# Reading an antibody interface on a YidB family protein

The target is a YidB family protein from Bradyrhizobium, possibly a single domain of it: MRPFDNFGNVFIGLAGQVAASGLPELLGAALKRSSIGNLQTVVDRLSSSGFADRVFSWADNQSKPSISPGEVAEALGPENVASLADSLGVPKESALNLLADKLPTAVGEATKHGEITVHRVRAAG

The starting binder is an antibody Fv, made of heavy and light variable domains: VH: QVQLKESGPGLVQPSQTLSLTCTVSGFSLTSYAVNWVRQATGRGLEWMGGVRGSGFPKYNSALKSRLTITRDTSKSQVFLKMHSLQSEDTATYYCARSPEIQGLPIGPFDAWGQGTTVTVSS VL: DIQMTQSPASLSASLGETVTIECRASEDILKRLAWYQQKPGKSPQLLIYNANNLETGVPSRFSGSGSGTQYSLKINSLQSEDVASYFCQHTIFPPWTFGGGTKLELK

This is the structural model for those sequences.
Amino acid sequence: MRPFDNFGNVFIGLAGQVAASGLPELLGAALKRSSIGNLQTVVDRLSSSGFADRVFSWADNQSKPSISPGEVAEALGPENVASLADSLGVPKESALNLLADKLPTAVGEATKHGEITVHRVRAAG
Amino acid sequence: QVQLKESGPGLVQPSQTLSLTCTVSGFSLTSYAVNWVRQATGRGLEWMGGVRGSGFPKYNSALKSRLTITRDTSKSQVFLKMHSLQSEDTATYYCARSPEIQGLPIGPFDAWGQGTTVTVSS
Amino acid sequence: DIQMTQSPASLSASLGETVTIECRASEDILKRLAWYQQKPGKSPQLLIYNANNLETGVPSRFSGSGSGTQYSLKINSLQSEDVASYFCQHTIFPPWTFGGGTKLELK
Repeated sequence: MRPFDNFGNVFIGLAGQVAASGLPELLGAALKRSSIGNLQTVVDRLSSSGFADRVFSWADNQSKPSISPGEVAEALGPENVASLADSLGVPKESALNLLADKLPTAVGEATKHGEITVHRVRAAG
Repeated sequence: QVQLKESGPGLVQPSQTLSLTCTVSGFSLTSYAVNWVRQATGRGLEWMGGVRGSGFPKYNSALKSRLTITRDTSKSQVFLKMHSLQSEDTATYYCARSPEIQGLPIGPFDAWGQGTTVTVSS
Repeated sequence: DIQMTQSPASLSASLGETVTIECRASEDILKRLAWYQQKPGKSPQLLIYNANNLETGVPSRFSGSGSGTQYSLKINSLQSEDVASYFCQHTIFPPWTFGGGTKLELK
């Protein structure tokens, strides 16, 4: 209810504006302030941790399969998760939920703008 | 309507512990962050710390060693305790709320209490 | 920590004039910038959030602009009730730091 304190503006408000347009950019800034450094590191860790096909799908902008907070935690490791959570000022679970929710879109946009590179792992390899 | 009100002692002695209460109405402490901000006379504003809707506290690193922020959601109250007071802690102390999304404190501080002045004497 | 540098520290202007207050962040804050008005003896009040959105009830003579590291607050057609101190604050990640303030007075 509180993000929608005025019913005439129930879907447009301060919290709604942040949710609609700003969270992928905020994620990038938070990564930069953390031990992780940037979105490329996240992508590389996910790819090497068994999630390469999902990362490629996000980067290809054809489909955005989900990733769980637990899968993100596995790829990043506890020190990186703690550092990101500290940079955001939130508990580790909240930081992981944000990453899991926003990574598919953030990777797609970053790839489109040439900010990261995602390579398809060849079949048989 | 949204309201925040600070209360506590106006005069304290050096080395003592400051205890302040922020009583809120018109919103739930589980849905918004509440922050403490202080302002020495004629000076700027300093964010001291806050507590999120989840109950997670965050502190300004300069104050973290002597500052604790807690809350009682059933009483709609947020508390500030700061030990080892010195004369430079003389200021007006405000509580202010900020909105959250998915547990992120997203600022700005969209509602402020009226402030309570604390003087640390001698 | 993100440093906020605000200028000028004080400003005198006549009724009806347009004034501009500047705020610079030490790093890109992605337009997560708020402006507050504090009248003498009162608490701060939110004027503008996310660089250019007016808070409900704020007169349209107030406007904000900027991106990246550089932001401005503009007051068109200055009124006597605009005599106050003005503060910027970044709202991107804690710690949330404030600019040093601008005291606006009438000539």

The site is largely helical. One stretch of the target, from L14 to R33, is rich in leucine and alanine. Another, from D86 to K102, includes a short loop made of G89, V90 and P91. Numbering runs sequentially along each chain rather than following an antibody scheme, and binder residues are labelled heavy or light.

All structures and effects described here are computational predictions about the interface, not measurements. Each variant is compared with the reference, the best design up to that point.

## The target loop and the helix around L14

Heavy F56T gives a predicted loss. In the reference, this CDR-H2 phenylalanine lies against target V90 and P91, but with threonine the complex cannot be modelled confidently. A small polar side chain probably cannot replace the ring's broad nonpolar surface.

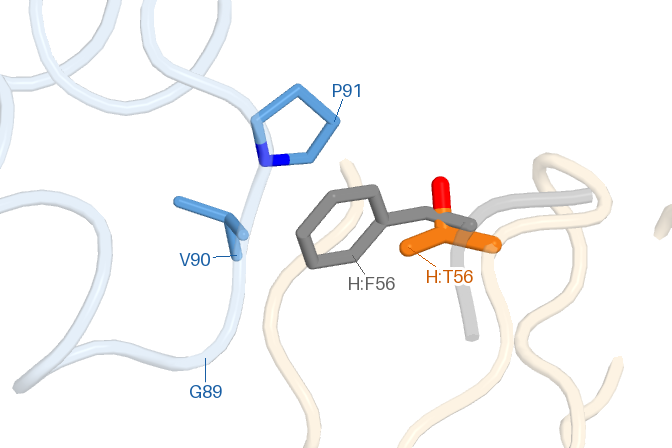
Heavy F56T beside target G89, V90 and P91, with the old side chain gray, the new one orange and target residues blue. These views use one predicted model apiece and draw its polar contacts as dashes; the text counts only contacts that most of the models share.

Heavy E100Y with light Y49I is predicted to be neutral, so the reference stays. Heavy position 100, in CDR-H3, makes no lasting contact with either side chain. Framework residue light Y49 rests on target L14, which isoleucine only grazes. The binder shifts and heavy F56 loses target V90, apparently at little net cost.

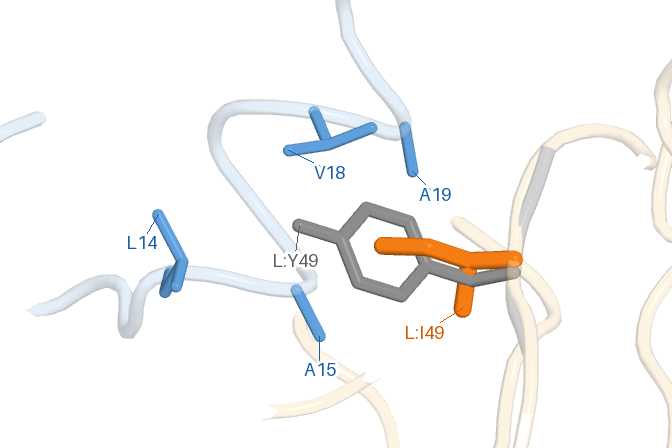
Light Y49I near target L14, A15, V18 and A19, with the old binder laid onto the new pose.

Heavy G107L with light R32Y makes the modelled interaction stronger, and this variant becomes the reference. In CDR-H3, leucine reaches target L14 where glycine had no steady contact. In CDR-L1, light R32 lay against target L26, whereas tyrosine brushes V18, G22 and L26.

Adding nonpolar surface and removing a charge plausibly suit these hydrophobic helices, though neither mutation can be credited alone. The gain comes despite a shift that breaks the hydrogen bond from heavy R52 to target G89, the contact of heavy L104 with target L88, and the salt bridge from light E27 to target R33.

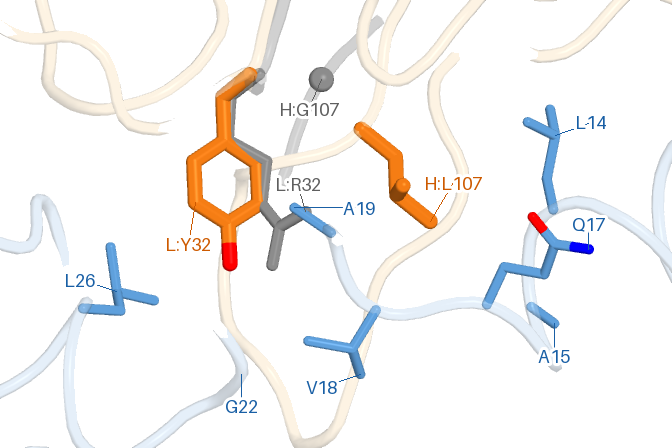
Light R32Y and heavy G107L with target L14, A15, Q17, V18, A19, G22 and L26.

## CDR-H3 and the surrounding loops

Heavy R97K leaves the modelled interaction essentially unchanged and is not kept. This exchange at the base of CDR-H3 preserves the charge, and neither residue engages the target steadily.

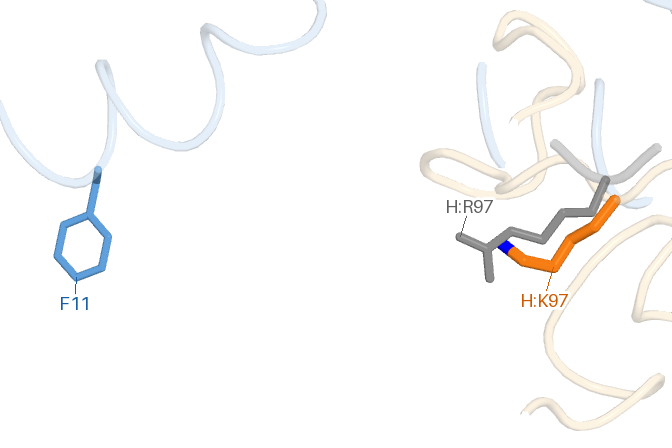
Heavy R97K with target F11.

Heavy L107T is predicted to be neutral. The binder moves, and threonine only skims target L14, on which leucine rested. That contact therefore seems dispensable in this reference, which keeps its leucine.

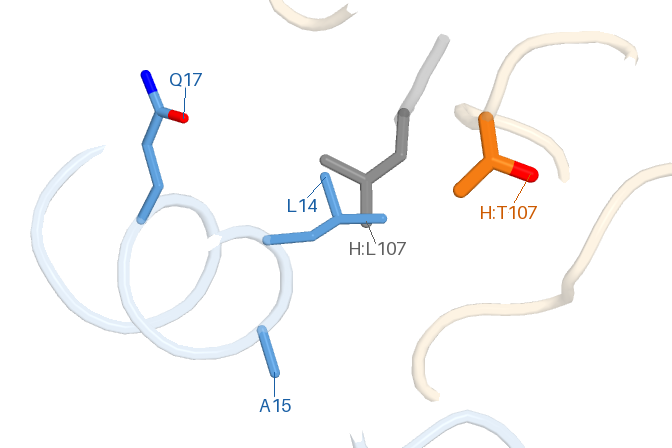
Heavy L107T near target L14, A15 and Q17.

Heavy R97Y with light F93G produces a large predicted loss. Heavy R97 had no steady contact, but light F93, in CDR-L3, spread across target L26, A29, A30 and R33. The variant yields no reliable binding arrangement. Removing the ring is the natural suspect, although a bulky tyrosine at the base of CDR-H3 could also disturb the binder.

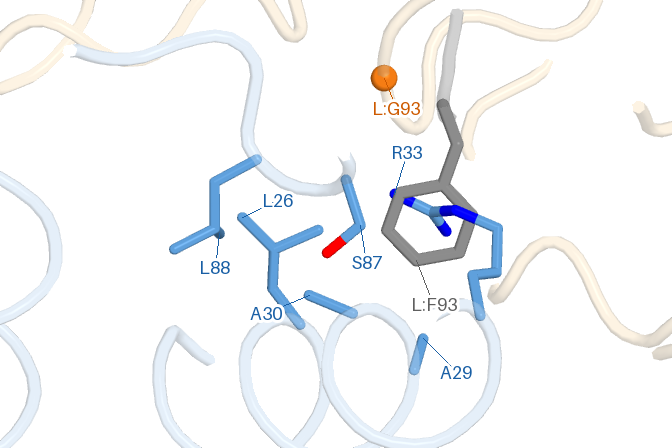
Light F93G facing target L26, A29, A30, R33, S87 and L88.

Heavy Y32S with light N53T brings no clear predicted change and is set aside. Heavy Y32, in CDR-H1, grazed target F11, and light N53, in CDR-L2, grazed target Q17. Both marginal contacts disappear. As the binder shifts, light F93 picks up target L88 while heavy L107 leaves target L14, changes that may offset each other.

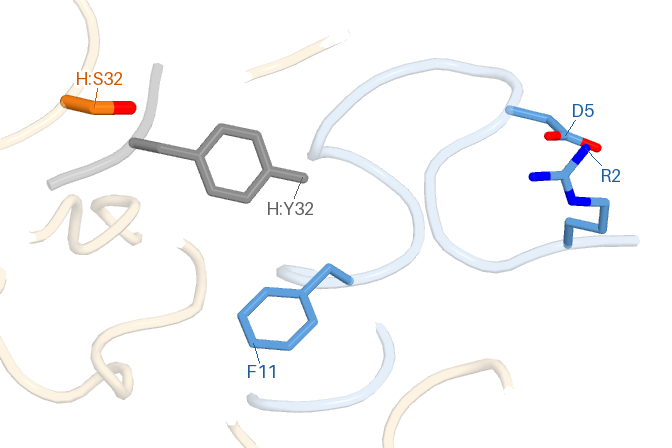
Heavy Y32S with target R2, D5 and F11.

Heavy L104I is predicted to be beneficial and enters the reference. Leucine at this CDR-H3 position lay against target L98, and isoleucine reaches both L98 and V90. The binder also resettles: heavy I101 trades target A15 for G16 and A20, heavy Q102 hydrogen-bonds to target D101, and heavy L107 leaves target L14. Because the two side chains are isomers, the gain probably reflects shape, with branching nearer the backbone helping to seat the loop.

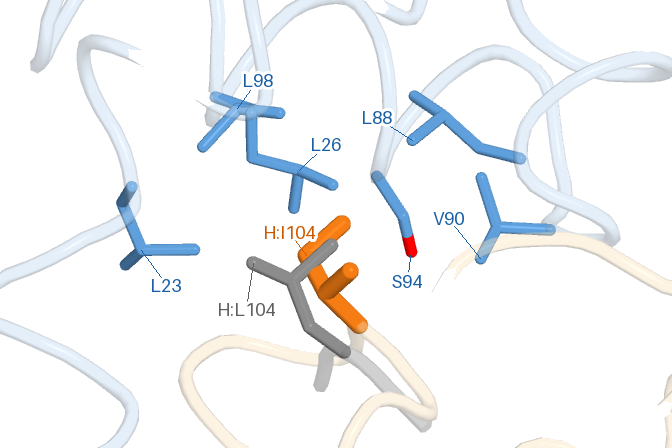
Heavy L104I among target L23, L26, L88, V90, S94 and L98.

With heavy I106L, the modelled interaction gets weaker. Isoleucine sat against target A19 and L26, whereas leucine only brushes L26. The accompanying shift takes heavy I101 off target G16 and A20, and heavy P105 off target V90. Here too, branching seems to matter, since equally hydrophobic residues fit the same place differently.

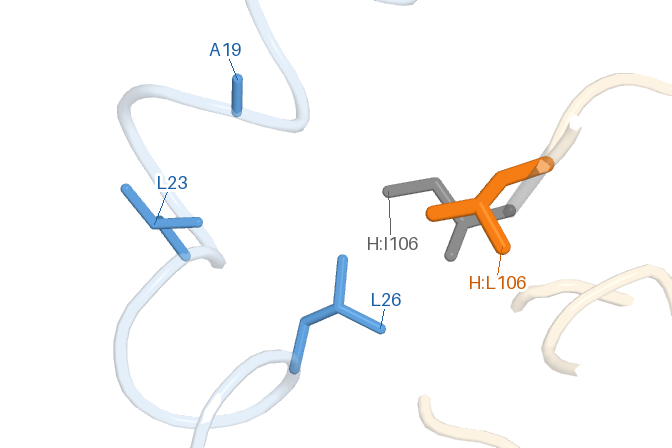
Heavy I106L beside target A19, L23 and L26.

## CDR-H2 and the target loop

Heavy R52W yields a predicted gain and is carried into the reference. Arginine was by now only grazing target G89, while tryptophan donates a hydrogen bond to its backbone. The rigid indole may hold its donor in place better than a flexible arginine does. Heavy P105 loses its contact with target V90 without cancelling the benefit.

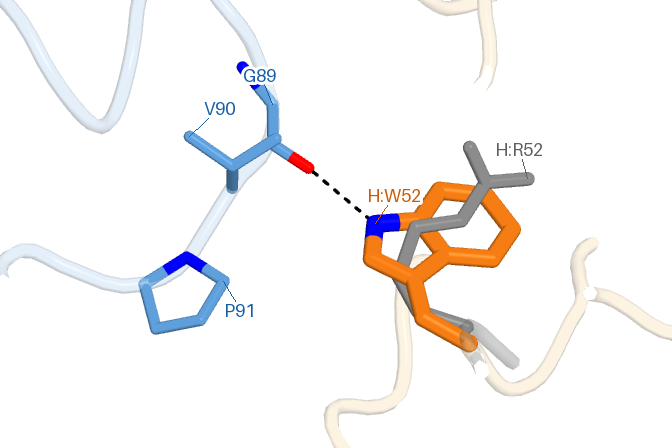
Heavy R52W beside target G89, V90 and P91.

Heavy S54N with heavy F56L is predicted to be strongly deleterious. The contacts do not explain why: asparagine grazes target P91 as serine did, and leucine still meets V90 and P91. A preference for a ring at heavy position 56 would fit both this result and the threonine variant, but the asparagine may contribute.

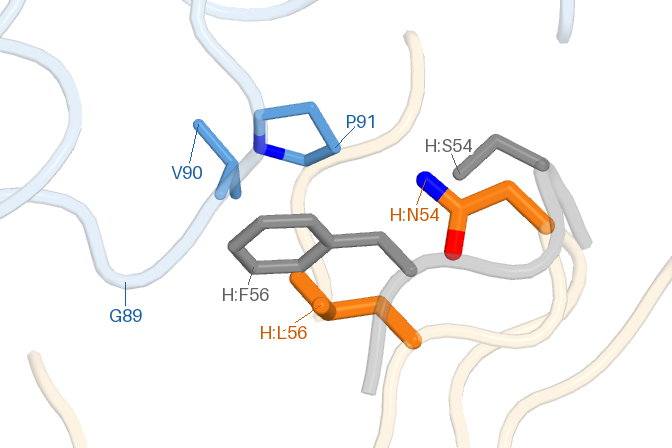
Heavy F56L and heavy S54N near target G89, V90 and P91.

Heavy G55D weakens the modelled interaction. Neither residue makes a steady contact with the target, so the cause is uncertain. Glycine allows backbone angles that other residues resist, and CDR-H2 may need that freedom to position its neighbouring aromatic residues.

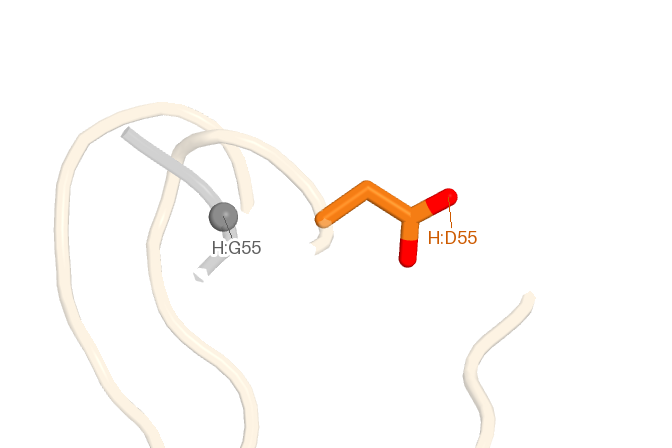
Heavy G55D, with no target residue close enough to be drawn.

## CDR-H1 and the helix-facing residues

A predicted loss follows heavy Y32T with light F93M. Heavy position 32 has no steady contact before or after. Methionine at light position 93 keeps target A30 and R33 but gives up L26, A29 and L88. A new hydrogen bond from heavy Q102 to target K102, and packing of light Y32 on target G22, do not compensate. The lost ring is the likelier cause, consistent with the glycine variant, although neither tests this position alone.

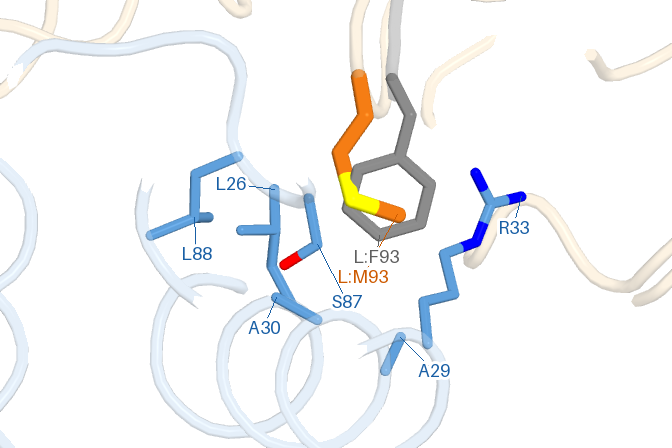
Light F93M with target L26, A29, A30, R33, S87 and L88.

Heavy G26H with heavy L107V makes the modelled interaction much weaker. Heavy position 26, in CDR-H1, stays out of steady contact. In this reference heavy L107 covers target A15, G16 and A19, none of which valine holds. The binder shifts, taking heavy I101 off target G16 and A20 and heavy I106 off target L26. In exchange, light L30 meets target L26, and the backbone of light P94 hydrogen-bonds to target R33.

Threonine, similar in size to valine, was tolerated at heavy position 107 when leucine faced target L14. Either length matters more in the newer arrangement, or replacing heavy G26 is itself costly.

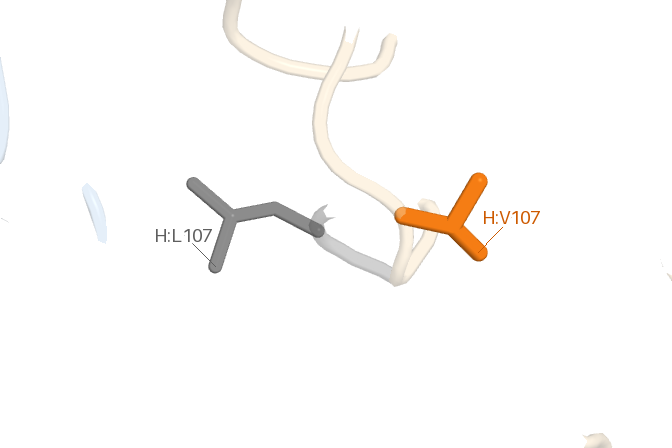
Heavy L107V, with the old binder laid onto the new pose and no target residue close enough to be drawn.

## What the target asks of a binder

The best design carries heavy R52W, L104I and G107L together with light R32Y: VH: QVQLKESGPGLVQPSQTLSLTCTVSGFSLTSYAVNWVRQATGRGLEWMGGVWGSGFPKYNSALKSRLTITRDTSKSQVFLKMHSLQSEDTATYYCARSPEIQGIPILPFDAWGQGTTVTVSS VL: DIQMTQSPASLSASLGETVTIECRASEDILKYLAWYQQKPGKSPQLLIYNANNLETGVPSRFSGSGSGTQYSLKINSLQSEDVASYFCQHTIFPPWTFGGGTKLELK

Its predicted interaction is much stronger than that of the starting antibody, although confidence in the modelled interface is only moderate.

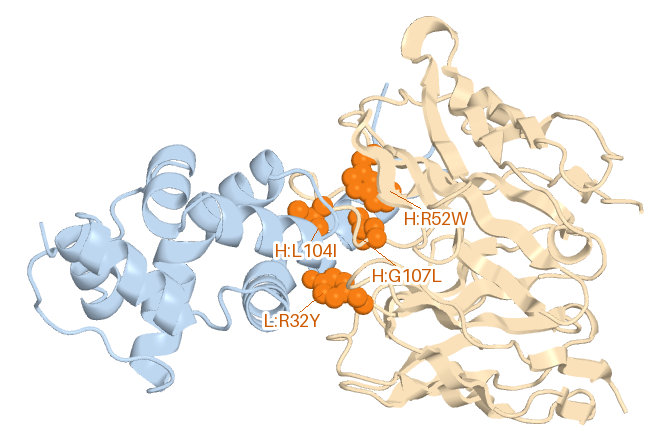
The whole final complex, with the target pale blue, the binder pale orange and side chains that differ from the start shown as orange spheres.

At the target loop, the predictions favor aromatic residues: heavy W52 bonding to the G89 backbone and heavy F56 covering V90 and P91, with glycine kept at heavy position 55. Along CDR-H3 they favor aliphatic side chains of the appropriate shape, with isoleucine preferred to leucine at heavy 104, against target V90, and at heavy 106, against target L26. Heavy I101 and L107 cover the small residues of the target helix from A15 to A20.

On the light chain, the favored design has F93 spanning target L26, A29, A30, R33 and L88, while light Y32 lies on target A19 and L26 and hydrogen-bonds to the A19 backbone. A salt bridge from heavy K58 to target D86 and a hydrogen bond from heavy Q102 to target D101 complete the picture, though neither residue was mutated.

The predictions argue against giving up the rings at heavy 56 and light 93, and against treating similar hydrophobic residues as interchangeable. They also advise care with loop glycines, which can matter without touching the target.